Student: The starting design is a 93-residue minibinder against a CHRD domain-containing protein from Cytophagia.

Target: MKQNAAFLLLLLAFWGCKKDEQPVPTDPNLVQFDVQLLGKNEVPETISLASGTFKGTYNKTTKILNYTLTYKDMTASAAHFHKGAVTSTGAIVINIATVAFASPLSSQTAVLNTQQETDLLAGAWYVNVHSAIYQTGEIRGQLVKKSE

Starting design: GLEEIEALFREALASRPSSPEYELARRALAGEAFSPEQQRIIIRAFQELAERYLAEADFESPEEYRQTIRDIREWIAEMREELAERQERAERQ

Predicted structure:
Amino acid sequence: MKQNAAFLLLLLAFWGCKKDEQPVPTDPNLVQFDVQLLGKNEVPETISLASGTFKGTYNKTTKILNYTLTYKDMTASAAHFHKGAVTSTGAIVINIATVAFASPLSSQTAVLNTQQETDLLAGAWYVNVHSAIYQTGEIRGQLVKKSE
Amino acid sequence: GLEEIEALFREALASRPSSPEYELARRALAGEAFSPEQQRIIIRAFQELAERYLAEADFESPEEYRQTIRDIREWIAEMREELAERQERAERQ
Repeated sequence: MKQNAAFLLLLLAFWGCKKDEQPVPTDPNLVQFDVQLLGKNEVPETISLASGTFKGTYNKTTKILNYTLTYKDMTASAAHFHKGAVTSTGAIVINIATVAFASPLSSQTAVLNTQQETDLLAGAWYVNVHSAIYQTGEIRGQLVKKSE
Repeated sequence: GLEEIEALFREALASRPSSPEYELARRALAGEAFSPEQQRIIIRAFQELAERYLAEADFESPEEYRQTIRDIREWIAEMREELAERQERAERQ
């Protein structure tokens, strides 16, 4: 009875917490990123049909960005965070992978310094994924905050 | 257009040393059907050929360059769909 009641309460609590009693609040210390990586976003633009996603949560208290990077229809040789505007190339800020890696890749940054945090929150970073054909980058996405 | 892009690929394949990937691309232009893994190899081969063309060609303007990229991307996307259709037809044998 108690074990069965606990399972039923967990199911109801899950359902109720999701809808009725616990609306999902926007946590002001968590910043979400949900962006697509495409060849048309690279500089120079690539003709690649590959695509990817970057989904990340930045915690302004811990200064750590947790993320999952995906790609498909390509063989990845490296991936980086870069600082650069949408129309430009920029220096590597942080290595995501320096050798071939499988999709998906989940990881986190070290604690960001003040300049890195400022740049990330301002949308000044992009992520790209490299390949043997596209040594300077095959697909790219600008890290802009997810709209609320 | 798309006919010009196809002619570009035929010329590029005719002028370059053979490789297993380029041979698959030639057979794709001849209408053959392939497995899903071969299809991915073929698409990557066309992408490589196109990138070499883009690096070597002389474009009159940034707009012409961007339009050429869009035309090439469209052609390669249509080839990918065609290869998938050929596989499906062959499997209905």

How does the binder sit on the target?

Tutor: Its third and fourth helices lie mainly against target loops. Binder Gln47, Glu51, Ile69 and Ile72 surround target Ile47, while binder Arg73, Ile76, Ala77 and Arg80 meet target Leu49. Binder Arg44, Arg73 and Arg80 form salt bridges with target Glu138, Glu45 and Asp73, respectively. None of these binders has been made or assayed, so structures and outcomes alike are computed.

Student: With that design as the baseline, is it true that E48W/E51Q would leave binding unaffected?

Tutor: No, predicted binding drops. Binder Glu48 has no steady contact, but Glu51 rests against target Ile47 and Tyr134, hydrogen-bonding to the former's backbone and to the latter. The variant has no reliable pose. Neutral glutamine may weaken those bonds, though the bulky tryptophan could also contribute.

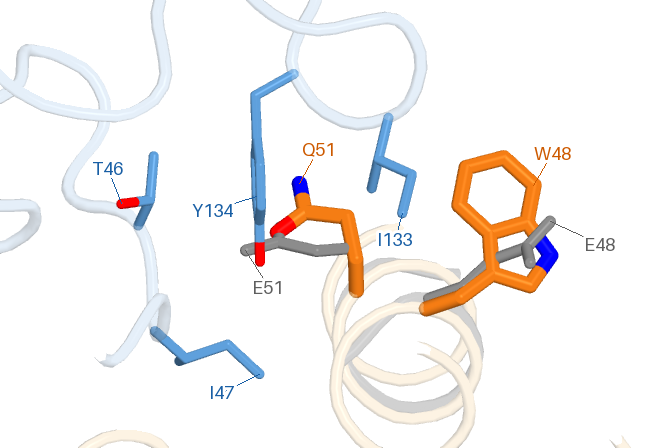
E48W/E51Q near target Ile47, Ile133 and Tyr134, with old side chains gray, new ones orange and target residues blue. In every panel, a dashed line is a polar contact in that particular model; some don't hold up in repeat predictions, and the text doesn't count them.

Student: What happens to affinity when Q47W/R80M is introduced?

Tutor: Predicted affinity falls sharply, and the binder's placement becomes uncertain. Tryptophan may crowd the spot where binder Gln47 meets target Ile47, while methionine cannot keep binder Arg80's salt bridge to target Asp73. The two effects cannot be separated here.

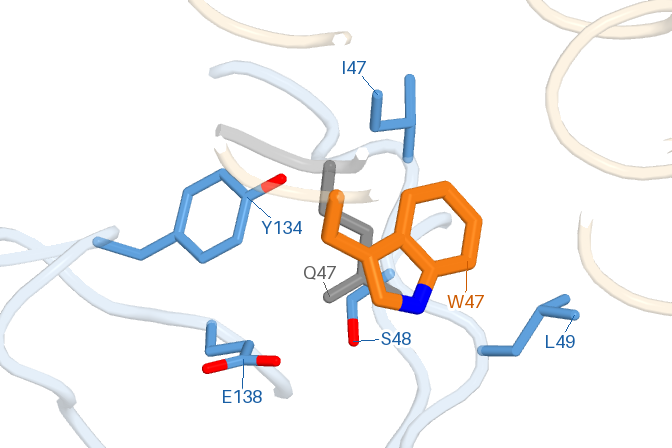
Q47W beside target Ile47, Ser48, Leu49 and Tyr134.

Student: Rank R80E against the baseline: which binds more strongly?

Tutor: The baseline, by prediction. Binder Arg80 lies against target Leu49 and pairs with target Asp73. Glutamate gives no dependable pose, plausibly because it brings a negative charge near that aspartate.

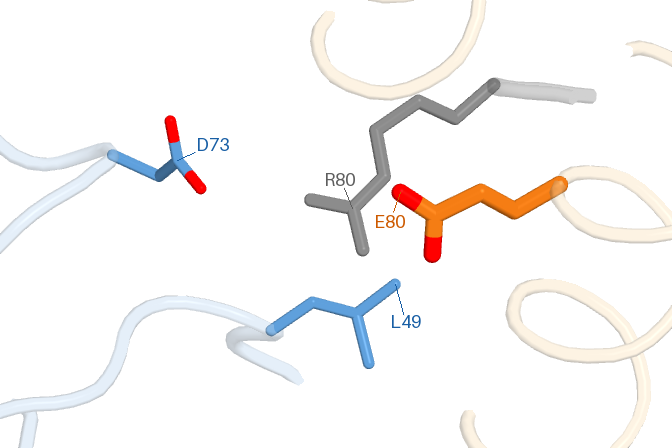
R80E with target Leu49 and Asp73.

Student: Compared with the baseline, does Y65R improve binding?

Tutor: No, predicted binding is on a par. Neither tyrosine nor arginine at this fourth-helix position makes steady contact with the target, which probably explains the indifference. The binder keeps Tyr65.

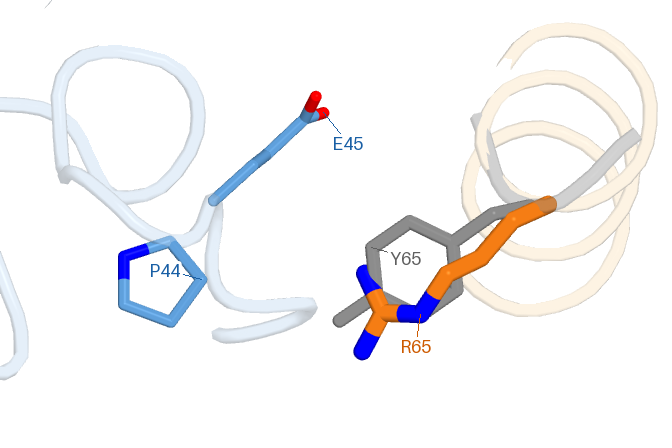
Y65R with target Pro44 and Glu45.

Student: Does the R73E design hold the target more tightly?

Tutor: Seemingly not; its predicted grip loosens greatly. Binder Arg73 pairs with target Glu45, hydrogen-bonds to the backbone of target Thr46 and touches target Leu49. No trustworthy pose emerges with glutamate, which cannot donate that hydrogen bond and would likely repel Glu45.

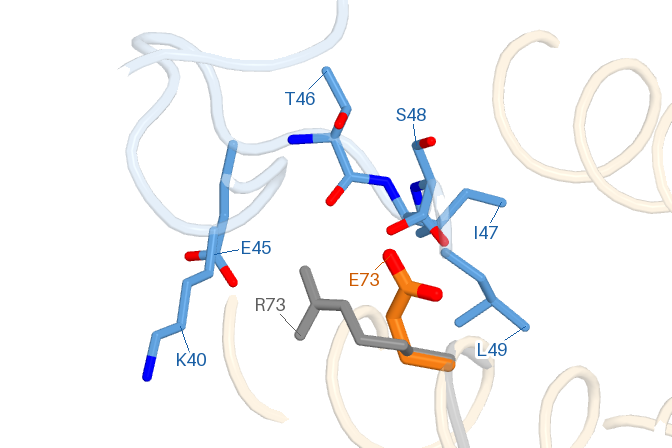
R73E laid onto the baseline's pose, near target Glu45, Thr46 and Leu49.

Student: Is it true that E48L/Y65L would leave binding unaffected?

Tutor: No, computed binding drops steeply, with no convincing pose. Neither binder Glu48 nor Tyr65 steadily touches the target in the baseline, so the contacts don't explain this, and neither swap can be singled out.

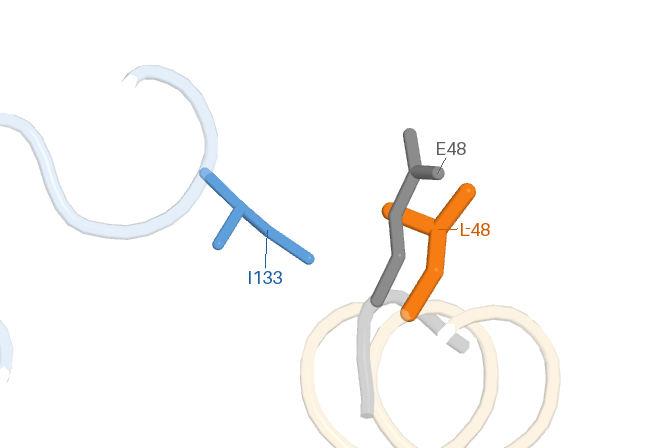
E48L near target Ile133.

Student: What happens to affinity with Q47N?

Tutor: Predicted affinity holds steady. Asparagine keeps the amide on a side chain one carbon shorter and rests against target Ile47 as glutamine does, so the extra reach seems unnecessary. The baseline stays.

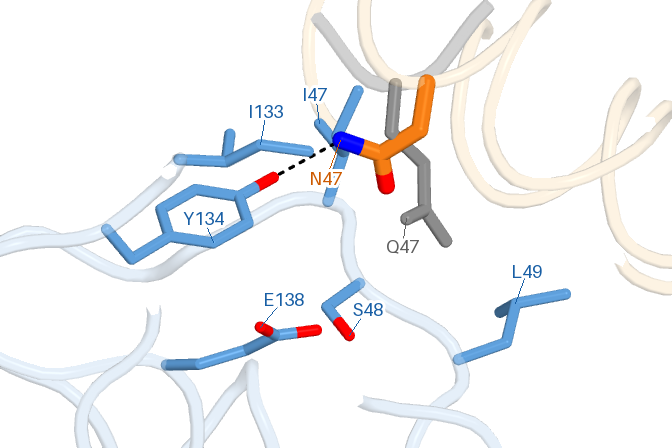
Q47N among target Ile47, Ser48, Leu49 and Tyr134.

Student: Which binds more strongly, Q47M or the baseline?

Tutor: Neither; they look equivalent in the prediction. Methionine, flexible and nonpolar, lies against target Ser48 and Tyr134 instead of Ile47. That appears to be an even trade, and it is not carried forward.

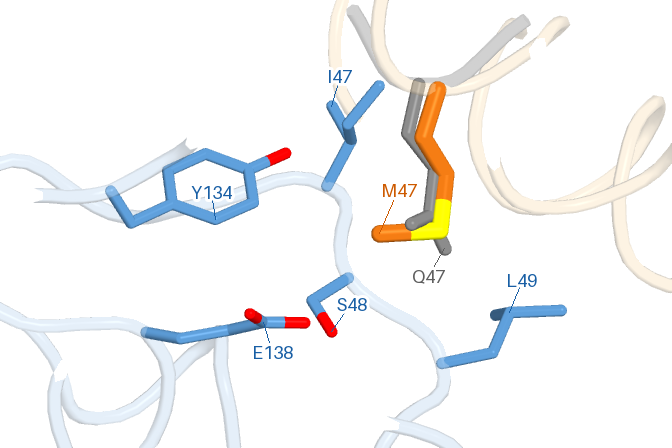
Q47M alongside target Ile47, Ser48 and Tyr134.

Student: Does I69L/I76L improve on the baseline's binding?

Tutor: Yes, predicted binding improves, making this the new baseline. On the fourth helix, binder Leu69 keeps isoleucine's contacts with target Glu45 and Ile47, while binder Leu76 now reaches target Ile47 as well as Leu49. Binder Gln47 also gains a hydrogen bond to the backbone of target Leu49. Leucine branches farther from the backbone than isoleucine, which may fit this loop better, though the credit belongs to the pair.

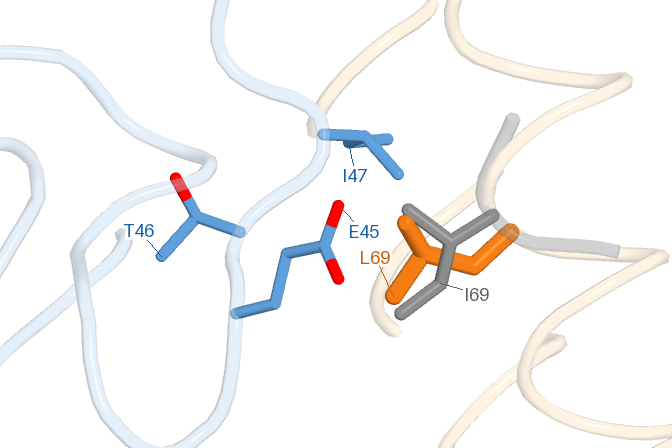
I69L beside target Glu45, Thr46 and Ile47.

Student: Does the L54W design hold on more tightly?

Tutor: Seemingly not; its modelled grip loosens. Binder Leu54, on the third helix, only grazes target Ile47. Tryptophan makes fuller contact, but binder Glu51 loses its hydrogen bond to that residue's backbone. The added bulk may cost a more valuable interaction than it supplies.

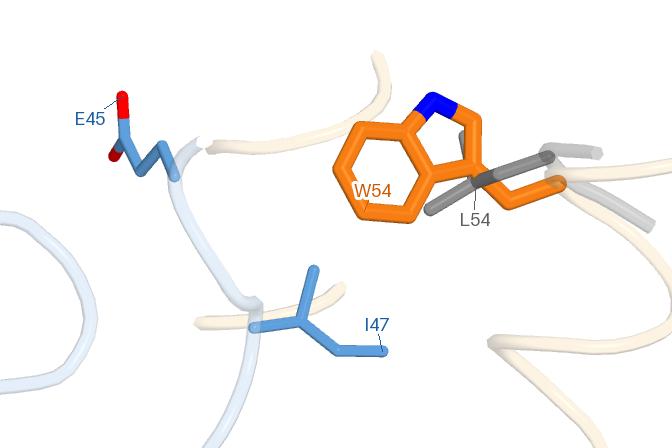
L54W near target Glu45 and Ile47.

Student: Would L76W leave binding unaffected?

Tutor: No, binding is expected to drop heavily. Binder Leu76 fits against target Ile47 and Leu49, whereas the tryptophan design cannot be placed with confidence. Both side chains are hydrophobic, so size and shape are the likely trouble.

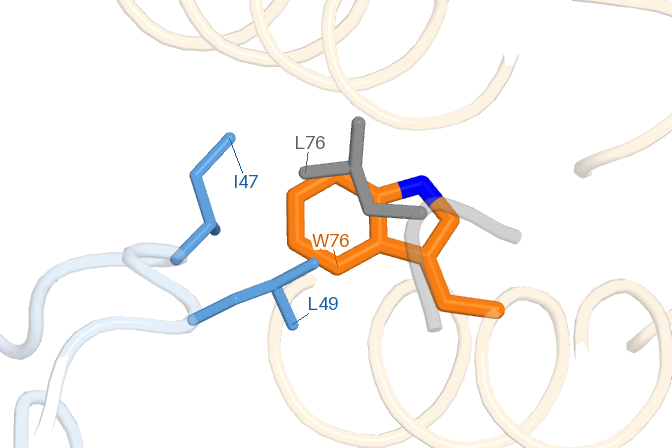
L76W with target Ile47 and Leu49.

Student: What happens to affinity when R44K/L76K goes in?

Tutor: Predicted affinity falls a long way, leaving no reliable pose. Binder Arg44 pairs with target Glu138, touches target Met74 and hydrogen-bonds to the backbone of target Asp73. Lysine keeps the charge but may not span those partners. Meanwhile, binder Lys76 puts a charge where leucine meets two nonpolar target side chains. Either swap, or both, could be responsible.

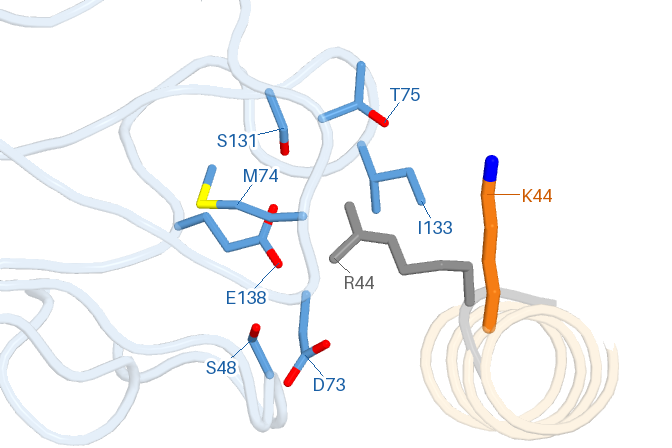
R44K among target Asp73, Met74 and Glu138.

Student: Rank Q47T against the baseline: which is stronger?

Tutor: The variant is predicted to be stronger and becomes the baseline. Binder Gln47's hydrogen bond to the backbone of target Leu49 gives way to threonine nestling against target Ile47 and Tyr134. A compact, branched side chain may fit there well enough to outweigh the lost bond.

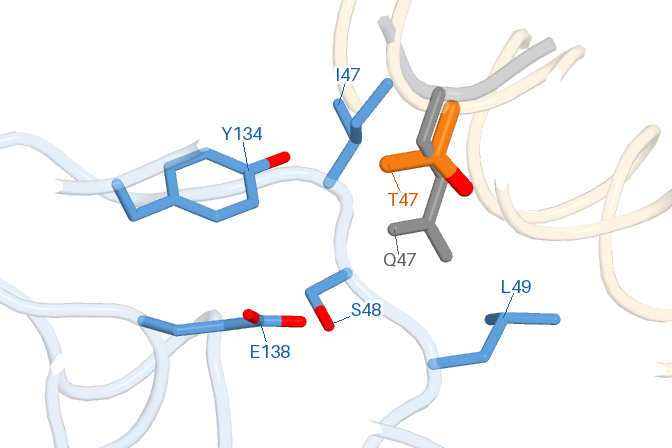
Q47T beside target Ile47, Leu49 and Tyr134.

Student: Compared with that baseline, does R40Q improve binding?

Tutor: No, computed binding is comparable. Binder Arg40, on the third helix, only brushes target Asp73, as does glutamine, so its charge seems to add little. Binder Arg73 loses some packing against target Glu45 without evident cost. Arg40 stays.

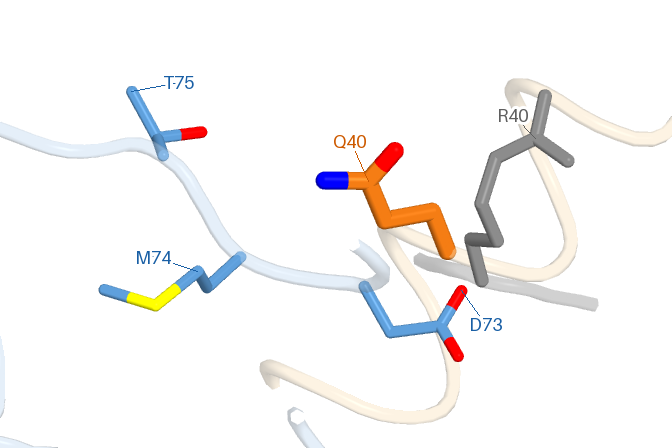
R40Q near target Asp73, Met74 and Thr75.

Student: Does the A50G design grip the target more tightly?

Tutor: Seemingly yes; predicted binding strengthens, and the swap joins the baseline. Alanine and glycine at this third-helix position both scarcely reach target Ile47, so the contacts don't explain the gain. Glycine usually destabilizes helices; removing the methyl might let neighbors settle closer, but that is conjecture.

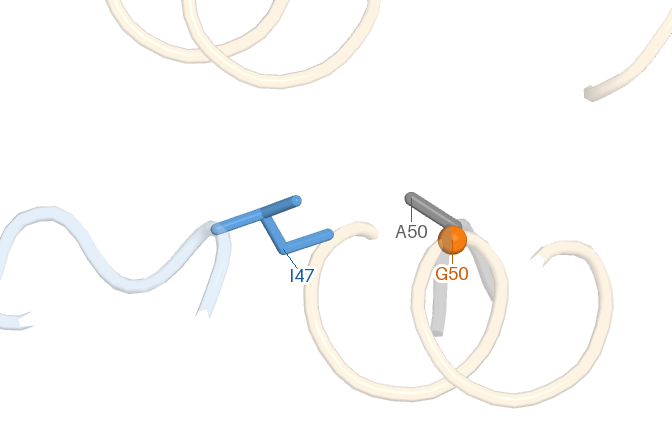
A50G with target Ile47.

Student: Is it true that T47V would leave binding unaffected?

Tutor: Yes, essentially, according to the prediction. Valine replaces threonine's hydroxyl with a methyl, keeping contact with target Tyr134 but not target Ile47. The hydroxyl therefore seems dispensable, although the baseline retains Thr47.

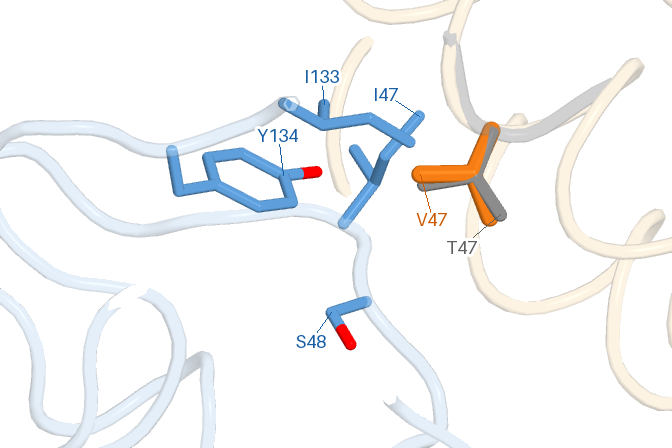
T47V among target Ile47, Ile133 and Tyr134.

Student: What happens to affinity with R80Q?

Tutor: Modelled affinity holds steady, and the binder keeps Arg80. Glutamine still lies against target Leu49 but loses the salt bridge to target Asp73. That bridge appears optional in this baseline, suggesting that R80E suffers more from adding a negative charge than from removing a positive one.

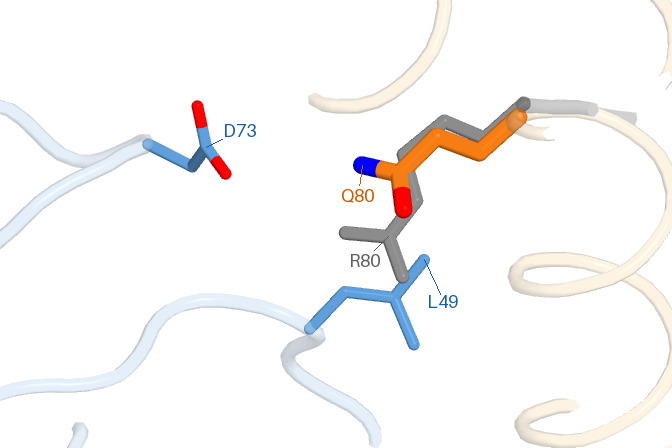
R80Q beside target Leu49 and Asp73.

Student: Which binds more strongly, T47L/A77Y or the baseline?

Tutor: The prediction favors the baseline. Binder Leu47 adds target Ser48 to threonine's contacts with target Ile47 and Tyr134, while binder Tyr77 touches target Leu49 as alanine does. Both swaps add bulk, so crowding is possible, but the contacts do not identify a culprit.

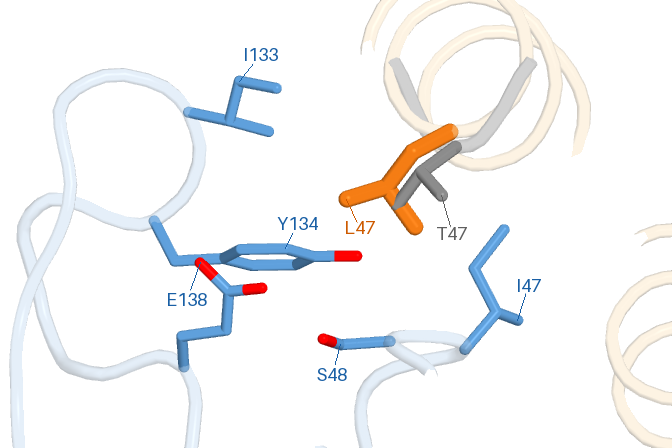
T47L near target Ile47, Ser48 and Tyr134.

Student: Which design is best overall?

Tutor: The one carrying Q47T/A50G/I69L/I76L. It is predicted to bind far better than the start, with a confidently modelled interface.

Final design: GLEEIEALFREALASRPSSPEYELARRALAGEAFSPEQQRIIIRAFTELGERYLAEADFESPEEYRQTLRDIREWLAEMREELAERQERAERQ

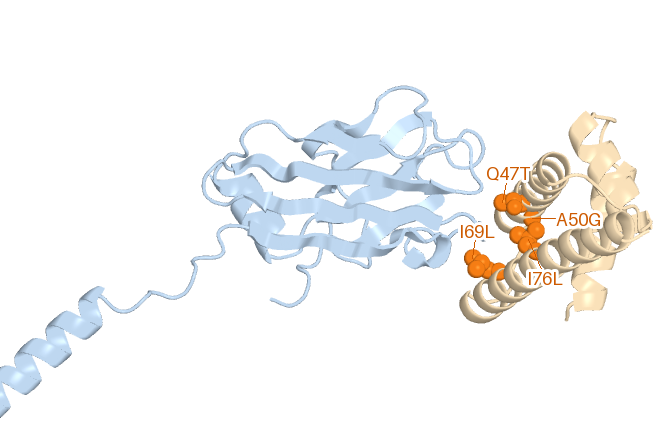
The whole final complex, with the target pale blue, the binder pale orange and side chains that differ from the start as orange spheres.

Student: So what does this target want from a binder?

Tutor: The predictions favor a close, moderately sized nonpolar surface around target Ile47 and Leu49, supplied by binder Leu69, Ile72, Leu76 and Ala77. On the third helix, they favor compact threonine or valine at binder position 47, against target Tyr134, and glycine at position 50, for unclear reasons.

Around that patch, they favor keeping the polar anchors: binder Arg73 for target Glu45 and the Thr46 backbone, binder Glu51 for target Tyr134 and the Ile47 backbone, and binder Arg44 for target Glu138 and the Asp73 backbone. The case for Arg73 is clearest, since the other two change only in paired swaps. Binder Glu48 touches target Ile133 in the final design, and binder position 80 accepts arginine or glutamine.

They disfavor glutamate at binder positions 73 and 80, which face target acids, and tryptophan at 54 and 76, where extra bulk appears to disturb the fit.